Client: The target is a nucleotidyltransferase from unclassified Desulfobacteraceae: MKRFLQKNREKILQLAYKHGASDVRVFDNPNPDHQNQIGFLVNLDQGRTLLDQGGLLMDLQELLNCEVYVFTEKGLKDDYRKRILKQAVVL

The starting antibody Fv, numbered sequentially along each chain, is: VH: QVQLQESGPGLVKPSETLSLTCTVSGGSISGGNYFWGWIRQPPGKGLEWIGSINYRGTTLYNPSLKSRVTISVDTSKNQFSLKMNSMTAADTAVYYCAREDEYYDEDDGQEYIGFFAYWGQGTLVTVSS VL: QSALTQPPSVSGAPGQRVAISCTGSSANIGFGMNVHWYQQLPRTAPKLLIYGDNKRPSGVPDRFSGSQSGTSASLVITGLQPEDEADYFCQSLDARTWSQVFGTGTKVTVL

This is the structural model for those sequences.
């Protein structure tokens, strides 16, 4: 799993850059009821929005061939933000 | 205030392509971080999101419709459009265009996204066999 | 993708309280995605009523309130008035598909 992410690290960062996303972090178990999934926490450049976030999600799903979740800190509710920030690791 | 108006044919034959245009007035498609969406409602039934586009042309589509839907934007005309191929009777619905908004609340420090703040009046599209 | 589940109808007398439930999944409401609500008067377009679970746009009376817990959300109307007779829809973003998902709709009848 982590080796798989490191193998694709440069491609992941290029897709993030394409969509105006930076400071890419990863976290496990975005949805505890599902398996084979990867969570991404990003910062979006000023002027980037929900569609850029969704575009990144779709590009990452195509690249990685698994369920992908993409979030920003400001877009998460307090309880989920605390949980995700505690476990998220810089890519 | 921003206003949206759908235009296009009210009658489409089965297997043909629907083409609708939404004209935006009282604001600019390129003037903010807004998304421009298409939502439909079969008569007497609920709402179904078709897809959204921003001024840069980035799109997202409902996965169940993606294979036959194209949304495009023309910022010079302040318009965005829906093309839906292979229409059937099940596609008979009122079609709405809407602006999807984003709001940052300084008091709680949270960003709220994904809500449709302004809607067009809707246009009925009938697919007649 | 699954619609968010709402009761088909609820009713109340003028002045009373009604509540409309909206039940989703762990990928939308249960994941913490915001819930938005729309009022649709007969033969009109939907109108934004609540956004971000519990926030009211300008011009929406404070007798409308929203809340969220677990995989469900609720819209409450207090002081029910005849003009509140309409269809009400919830909506949330699905974090797995990045799709906008609407509820099945609830007709509110004022008796």
């Amino acid at each position: 799993m982590k080796r798989f992410l490191q193998k694709n690290r440069e491609k992941i960062l290029q897709l993030a850059y394409k969509h105006g996303a930076s400071d890419v972090r990863v976290f496990d178990n975005p949805n505890p009821d599902h398996q084979n999934q990867i969570g991404f926490l990003v910062n979006l450049d000023q002027g980037r929005t929900l569609l850029d976030q969704g575009g990144l999600l779709m590009d990452l799903q195509e690249l990685l061939n698994c369920e992908v979740y993409v979030f920003t800190e400001k877009g998460l509710k307090d309880d989920y933000r605390k949980r995700i920030l505690k476990q998220a690791v810089v890519l | 205030q921003v206003q949206l108006q759908e235009s296009g044919p009210g009658l489409v034959k089965p297997s043909e392509t629907l083409s609708l245009t939404c004209t935006v007035s009282g604001g600019s498609i390129s003037g903010g971080n807004y998304f421009w969406g298409w939502i439909r409602q079969p008569p007497g039934k609920g709402l179904e999101w078709i897809g959204s586009i921003n001024y840069r042309g980035t799109t997202l589509y409902n996965p169940s419709l993606k294979s036959r839907v194209t949304i495009s934007v023309d910022t010079s005309k302040n318009q965005f459009s829906l093309k839906m191929n292979s229409m059937t009777a099940a596609d008979t619905a009122v079609y709405y265009c809407a602006r999807e908004d984003e709001y940052y609340d300084e008091d709680d420090g949270q960003e709220y996204i994904g809500f449709f703040a302004y809607w067009g009046q809707g246009t009925l599209v009938t697919v007649s066999s | 993708q699954s619609a968010l589940t709402q009761p088909p109808s609820v009713s109340g007398a003028p002045g009373q309280r009604v509540a409309i439930s909206c039940t989703g999944s762990s990928a939308n409401i249960g994941f913490g995605m915001n819930v938005h609500w729309y009022q649709q008067l007969p033969r009109t377009a939907p109108k934004l009523l609540i956004y971000g679970d519990n926030k009211r746009p300008s011009g929406v009376p404070d007798r409308f309130s929203g809340s969220q817990s677990g995989t469900s959300a609720s819209l409450v109307i207090t002081g029910l008035q005849p003009e509140d007779e309409a269809d009400y829809f919830c909506q949330s973003l699905d974090a797995r598909t990045w799709s906008q998902v609407f509820g099945t709709g609830t007709k509110v009848t004022v008796l």

Consultant: All structures and binding effects here are computed estimates, untested by experiment.

Client: What does VL F31V do?

Consultant: It is predicted to boost binding. In CDR-L1, F31 lies against target P30, N31, Y69 and F71, while valine only grazes P30, F71 and Y80. Reduced contact does not explain the gain, though a smaller hydrophobic group may fit more easily. This candidate becomes the reference.

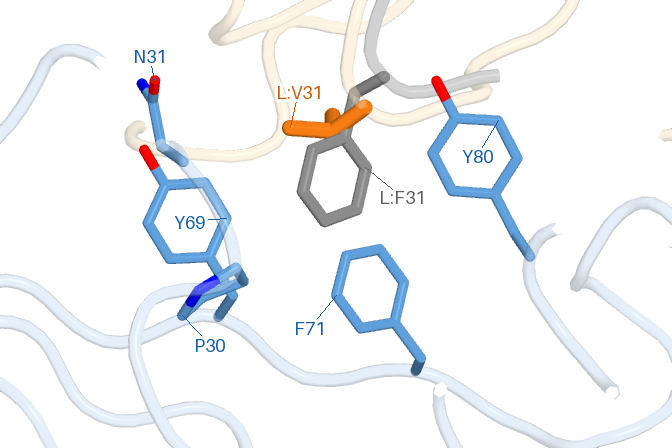
VL F31V beside target P30, N31, Y69, F71 and Y80, with the old side chain gray, the new one orange and target residues blue. Only one of the repeated predictions is pictured each time, with dashes for its possible hydrogen bonds; the text follows the consensus of the predictions, so the two can differ.

Client: And VL G30S+D53E?

Consultant: The calculation disfavors it. G30 in CDR-L1 donates or accepts a backbone hydrogen bond with target Y80, and D53 in CDR-L2 forms a salt bridge with target K77. Neither replacement holds a lasting contact, and VL Q68 loses its hydrogen bond to K77. Glutamate keeps the charge but may be too long, although either change could be responsible.

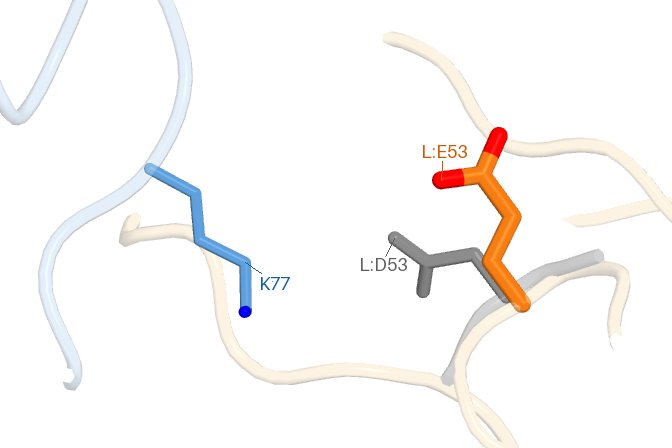
VL D53E with target K77.

Client: What about VH G109D+E111L, in CDR-H3?

Consultant: That is a better predicted binder. Aspartate keeps glycine's backbone hydrogen bond to target R81 and adds salt bridges to K74 and R81. Leucine preserves both the packing and the backbone hydrogen bond with K74. Matching an acid to this basic patch is a plausible reason, though the changes are not separated. Both enter the reference.

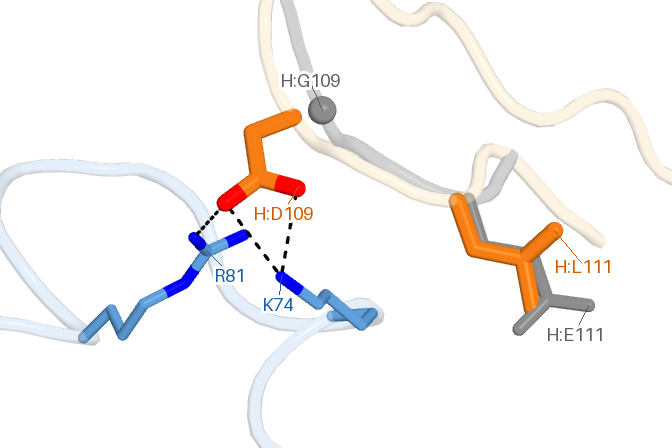
VH G109D+E111L with target K74 and R81.

Client: How does VL L93Q fare?

Consultant: It brings a large predicted loss. This CDR-L3 leucine rests against target L50, which glutamine hardly reaches, and VL W98 loses its hydrogen bond to the L50 backbone. A polar amide probably suits this hydrophobic spot poorly.

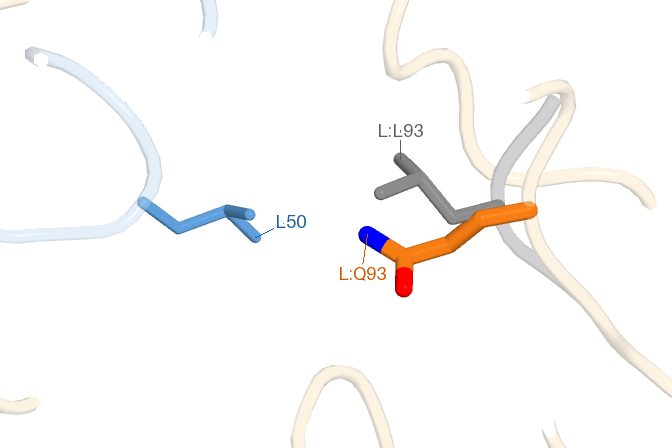
VL L93Q with target L50.

Client: And VL T97I+W98L, in the same loop?

Consultant: It is predicted to bind far more weakly. W98 covers target L50, Q53, G54 and L57 and hydrogen-bonds to the L50 backbone, whereas leucine reaches only G54 and L57. Position 97 loses just a faint touch on target M58, which VH L60 also leaves. Losing the broad ring is the likelier cause, though it is not isolated.

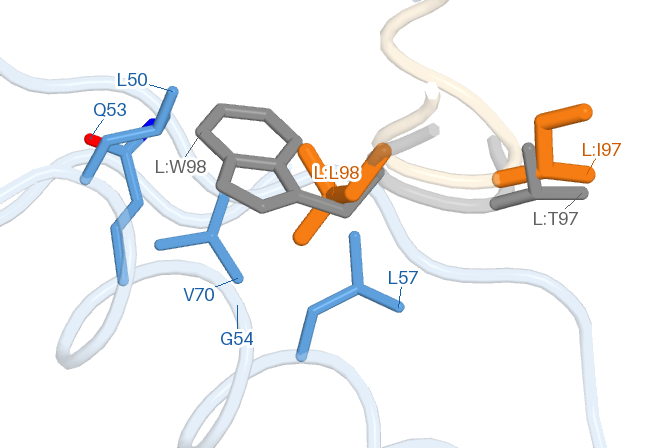
VL T97I+W98L with target L50, Q53, G54 and L57.

Client: What happens with VL S26N+A27S+G30M, in CDR-L1?

Consultant: Predicted binding diminishes. S26 hydrogen-bonds to target N31 and D33, but asparagine retains only D33. Position 27 stays marginal, and methionine trades glycine's backbone bond to target Y80 for a brush with P32. Small residues may fit this loop better.

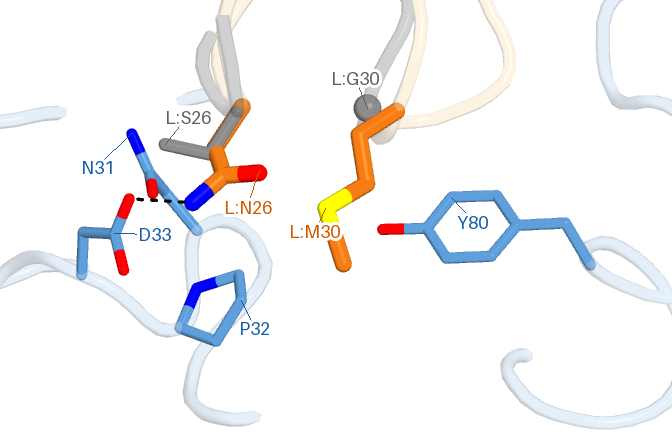
VL S26N and G30M with target N31, P32, D33 and Y80.

Client: And VH E100M?

Consultant: The prediction is essentially unchanged. Both side chains at this CDR-H3 position only skim target L50, so the added hydrophobicity seems to find little use. The reference stays.

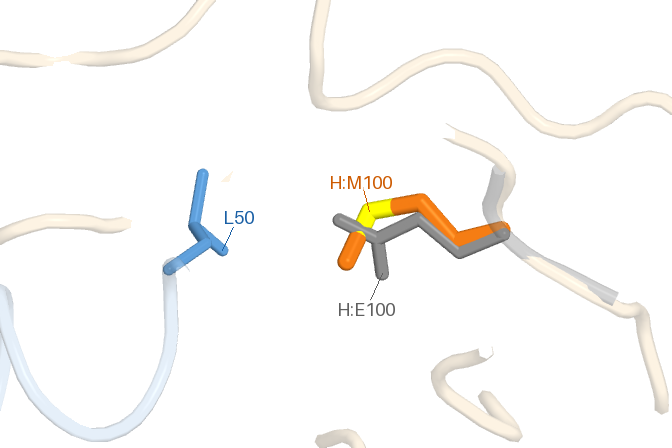
VH E100M with target L50.

Client: What about VL G32D+R96K?

Consultant: It is a poorer predicted binder. Aspartate in CDR-L1 gains contact with target K77 and Y80, including a hydrogen bond to the K77 backbone, but VL G30 loses its bond to Y80. Lysine in CDR-L3 still meets target E67 and Y69 but drops the backbone-mediated bond to Q61. The new contacts apparently do not compensate.

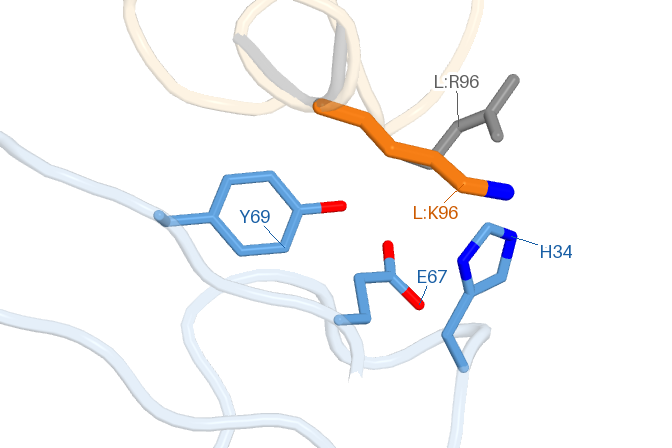
VL R96K with target H34, E67 and Y69.

Client: What does VH Q110E do?

Consultant: It is disfavored by the calculation. Both residues lie against target K77, and glutamate forms no salt bridge despite its charge. The contacts leave the loss unexplained, but an acid near a lysine is no guarantee of a gain.

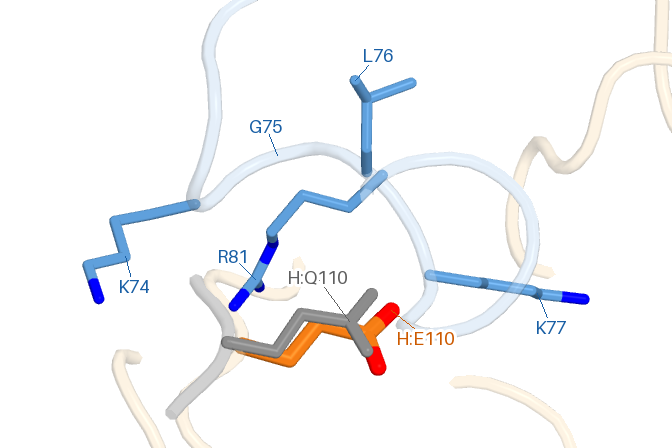
VH Q110E with target K74, G75, L76, K77 and R81.

Client: And VL D53Y?

Consultant: Predicted binding falls sharply. Tyrosine touches target K77 but cannot replace the salt bridge. The hydrogen bonds from VL Q68 to K77 and from VL G30 to target Y80 also go. This single change suggests that the aspartate helps organize the surrounding contacts.

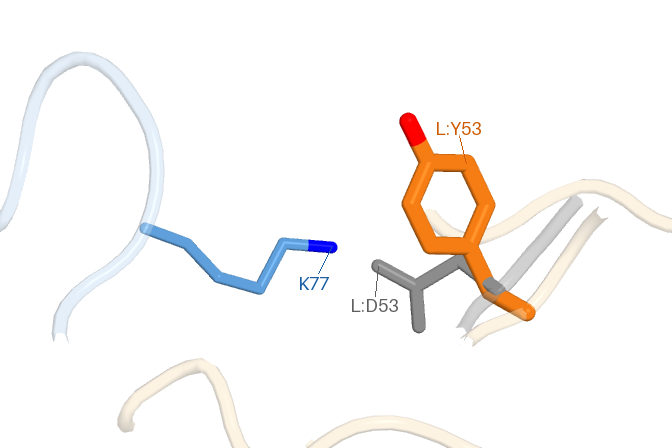
VL D53Y with target K77.

Client: How about VL V31N+D53G?

Consultant: The calculation strongly disfavors it. The changes remove the valine that meets target F71 in the reference and the aspartate paired with K77. No reliable bound arrangement emerges, so the new contacts cannot be described. The loss fits the earlier results at position 53, though asparagine may contribute.

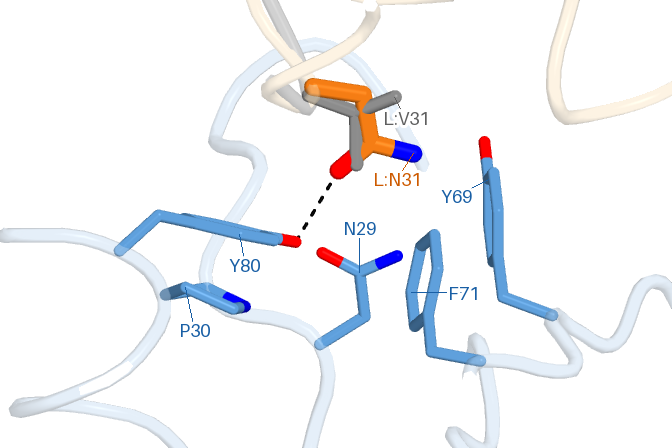
VL V31N with target P30, Y69, F71 and Y80.

Client: And VH D109W+Q110Y with VL G30F?

Consultant: That is a much poorer predicted binder. Tryptophan leans on target R81 but gives up the salt bridges to K74 and R81, while tyrosine spreads across G75, L76 and K77. Phenylalanine loses glycine's bond to target Y80, and VL S26 loses contacts with N31 and D33. Extra aromatic surface seems a poor exchange for these polar interactions.

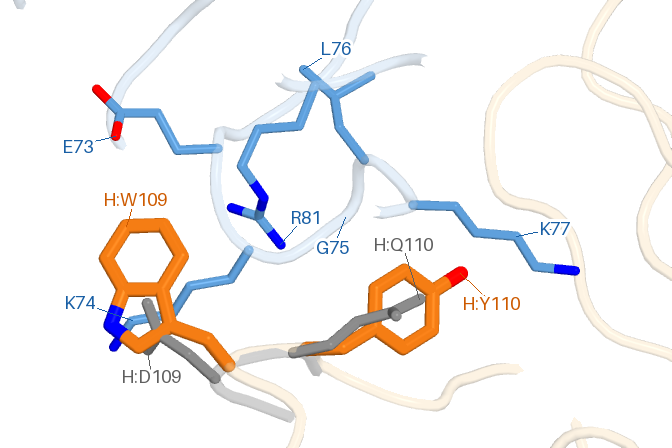
VH D109W+Q110Y with target K74, G75, L76, K77 and R81.

Client: What about VH L60Y+I113P?

Consultant: It is predicted to bind more weakly. Tyrosine in CDR-H2 keeps target L51 but loses M58. Proline sits closer against target L50, yet VH D109 loses its salt bridge to R81. Proline may reshape CDR-H3, but the effects cannot be separated.

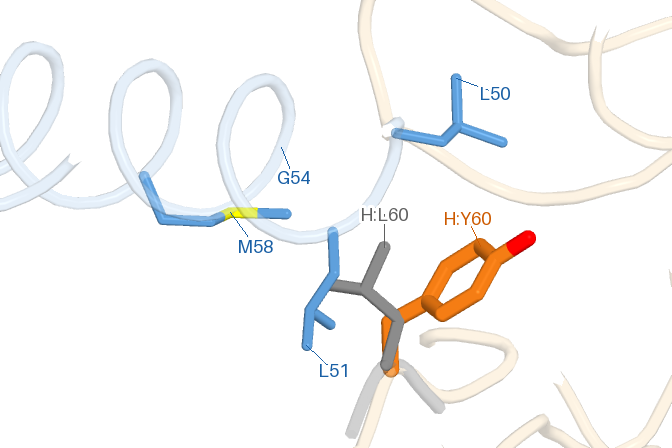
VH L60Y with target L50, L51, G54 and M58.

Client: And VH F35N+Q110H with VL W98F?

Consultant: This is a predicted gain. Asparagine in CDR-H1 gives up target L50, keeps T49 and L51, and adds a hydrogen bond to T49. Histidine extends from target K77 across G75 and L76, hydrogen-bonding to the K74 and L76 backbone. Phenylalanine covers the same residues as tryptophan without the bond to L50, so that bond appears dispensable, as does the one from VL G30 to Y80, also lost here. The new polar contacts may explain the gain, but no change earns sole credit. All three join the reference.

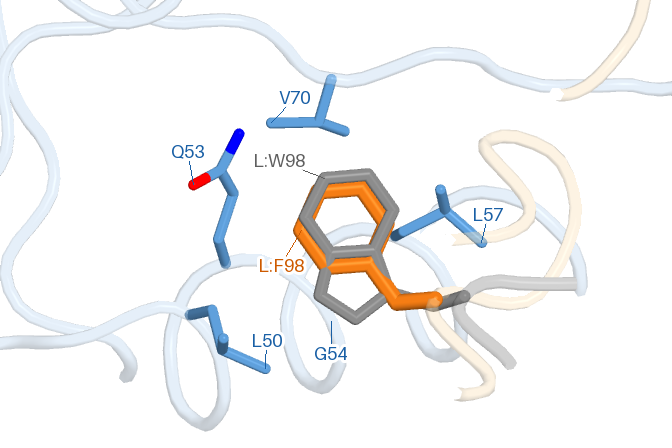
VL W98F with target L50, Q53, G54 and L57.

Client: What does VL N34D+R96K do?

Consultant: Predicted binding stays about level, so the reference stands. Position 34 in CDR-L1 remains at the fringe of target K77. Lysine keeps target E67 and Y69 and adds H34, while VH E102 picks up T49 and L50. Lysine's tolerance here hints that G32D drove the earlier loss, although the reference has since changed.

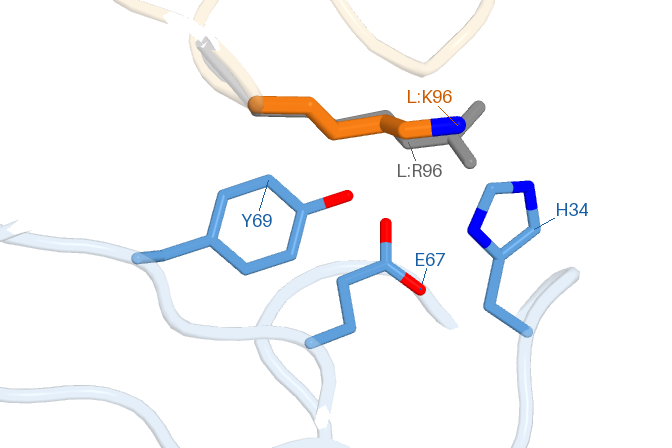
VL R96K with target H34, E67 and Y69.

Client: And VH N54V+H110Y+I113T?

Consultant: The calculation finds little difference, and none is kept. Valine in CDR-H2 still meets target L51, and threonine still meets L50. Tyrosine lies along target K74 through K77 without histidine's hydrogen bonds, and VL Q68 loses its bond to K77. Broader packing may compensate, including new contacts from VH S52 to L51 and VL L93 to L50.

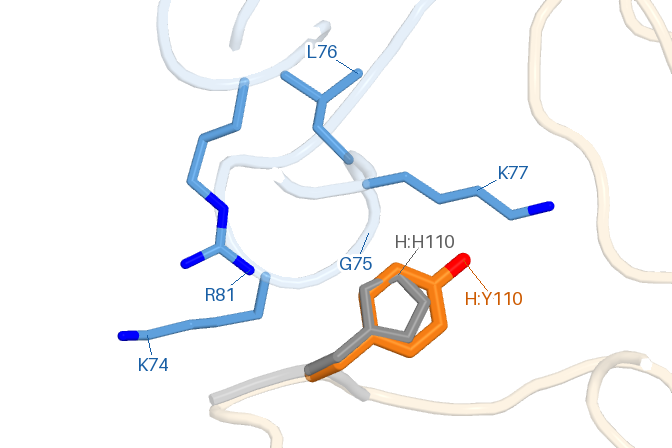
VH H110Y with target K74, G75, L76, K77 and R81.

Client: What about VH D108S+I113D?

Consultant: It is neutral in the prediction, leaving the reference in place. Position 108 swaps a faint contact with target D78 for one with R81. Aspartate at 113 largely withdraws from target L50, while VL L93 gains contact there. Position 113 therefore seems not to need a hydrophobic side chain.

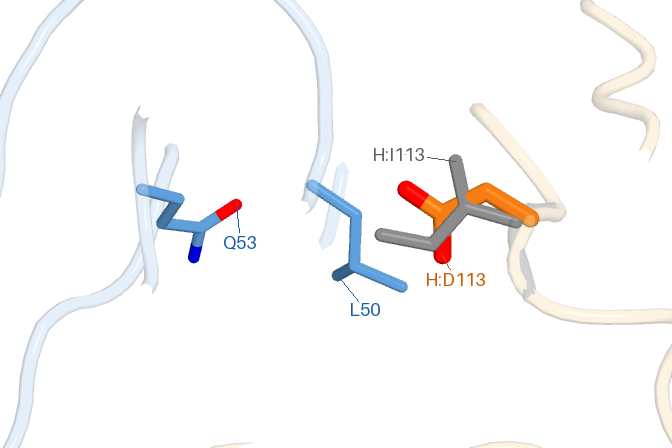
VH I113D with target L50 and Q53.

Client: Which candidate is best overall?

Consultant: The one carrying VH F35N+G109D+Q110H+E111L and VL F31V+W98F. It is predicted to bind far more tightly than the start, with a confidently modeled interface: VH: QVQLQESGPGLVKPSETLSLTCTVSGGSISGGNYNWGWIRQPPGKGLEWIGSINYRGTTLYNPSLKSRVTISVDTSKNQFSLKMNSMTAADTAVYYCAREDEYYDEDDDHLYIGFFAYWGQGTLVTVSS VL: QSALTQPPSVSGAPGQRVAISCTGSSANIGVGMNVHWYQQLPRTAPKLLIYGDNKRPSGVPDRFSGSQSGTSASLVITGLQPEDEADYFCQSLDARTFSQVFGTGTKVTVL

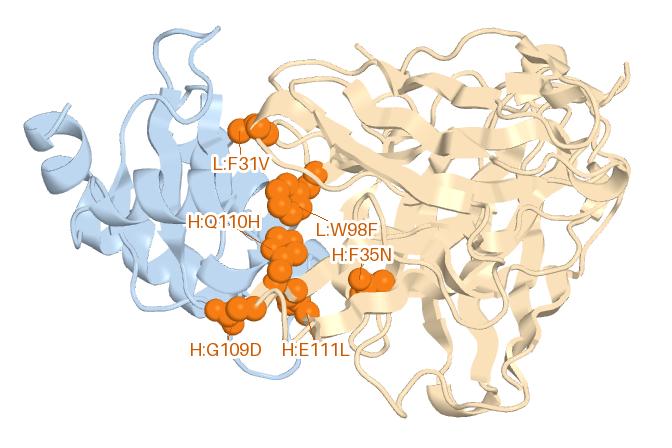
The final complex, with the target pale blue, the binder pale orange and side chains that differ from the start as orange spheres.

Client: What does this target want from a binder?

Consultant: The predictions favor short acids positioned against its basic patch: VL D53 at target K77, supported by VL Q68, and VH D109 at K74 and R81. Between these, a ring at VH 110 follows the target backbone, with histidine adding hydrogen bonds.

Along the target helix from L50 to M58, they favor an aromatic residue at VL 98 and leucines at VL 93 and VH 60, with VH N35 bonding to neighboring T49. In CDR-L1, they favor small residues: serine at 26, glycine at 30 and valine at 31. Several of these preferences rest on combined changes, so they are less certain individually.

VH 54, 100, 108 and 113 and VL 34 and 96 tolerate some substitution, also mostly in combination. The predictions argue against replacing VL D53, putting glutamine at VL 93 or glutamate at VH 110, shrinking VL 98 to leucine, or trading salt bridges for bulk.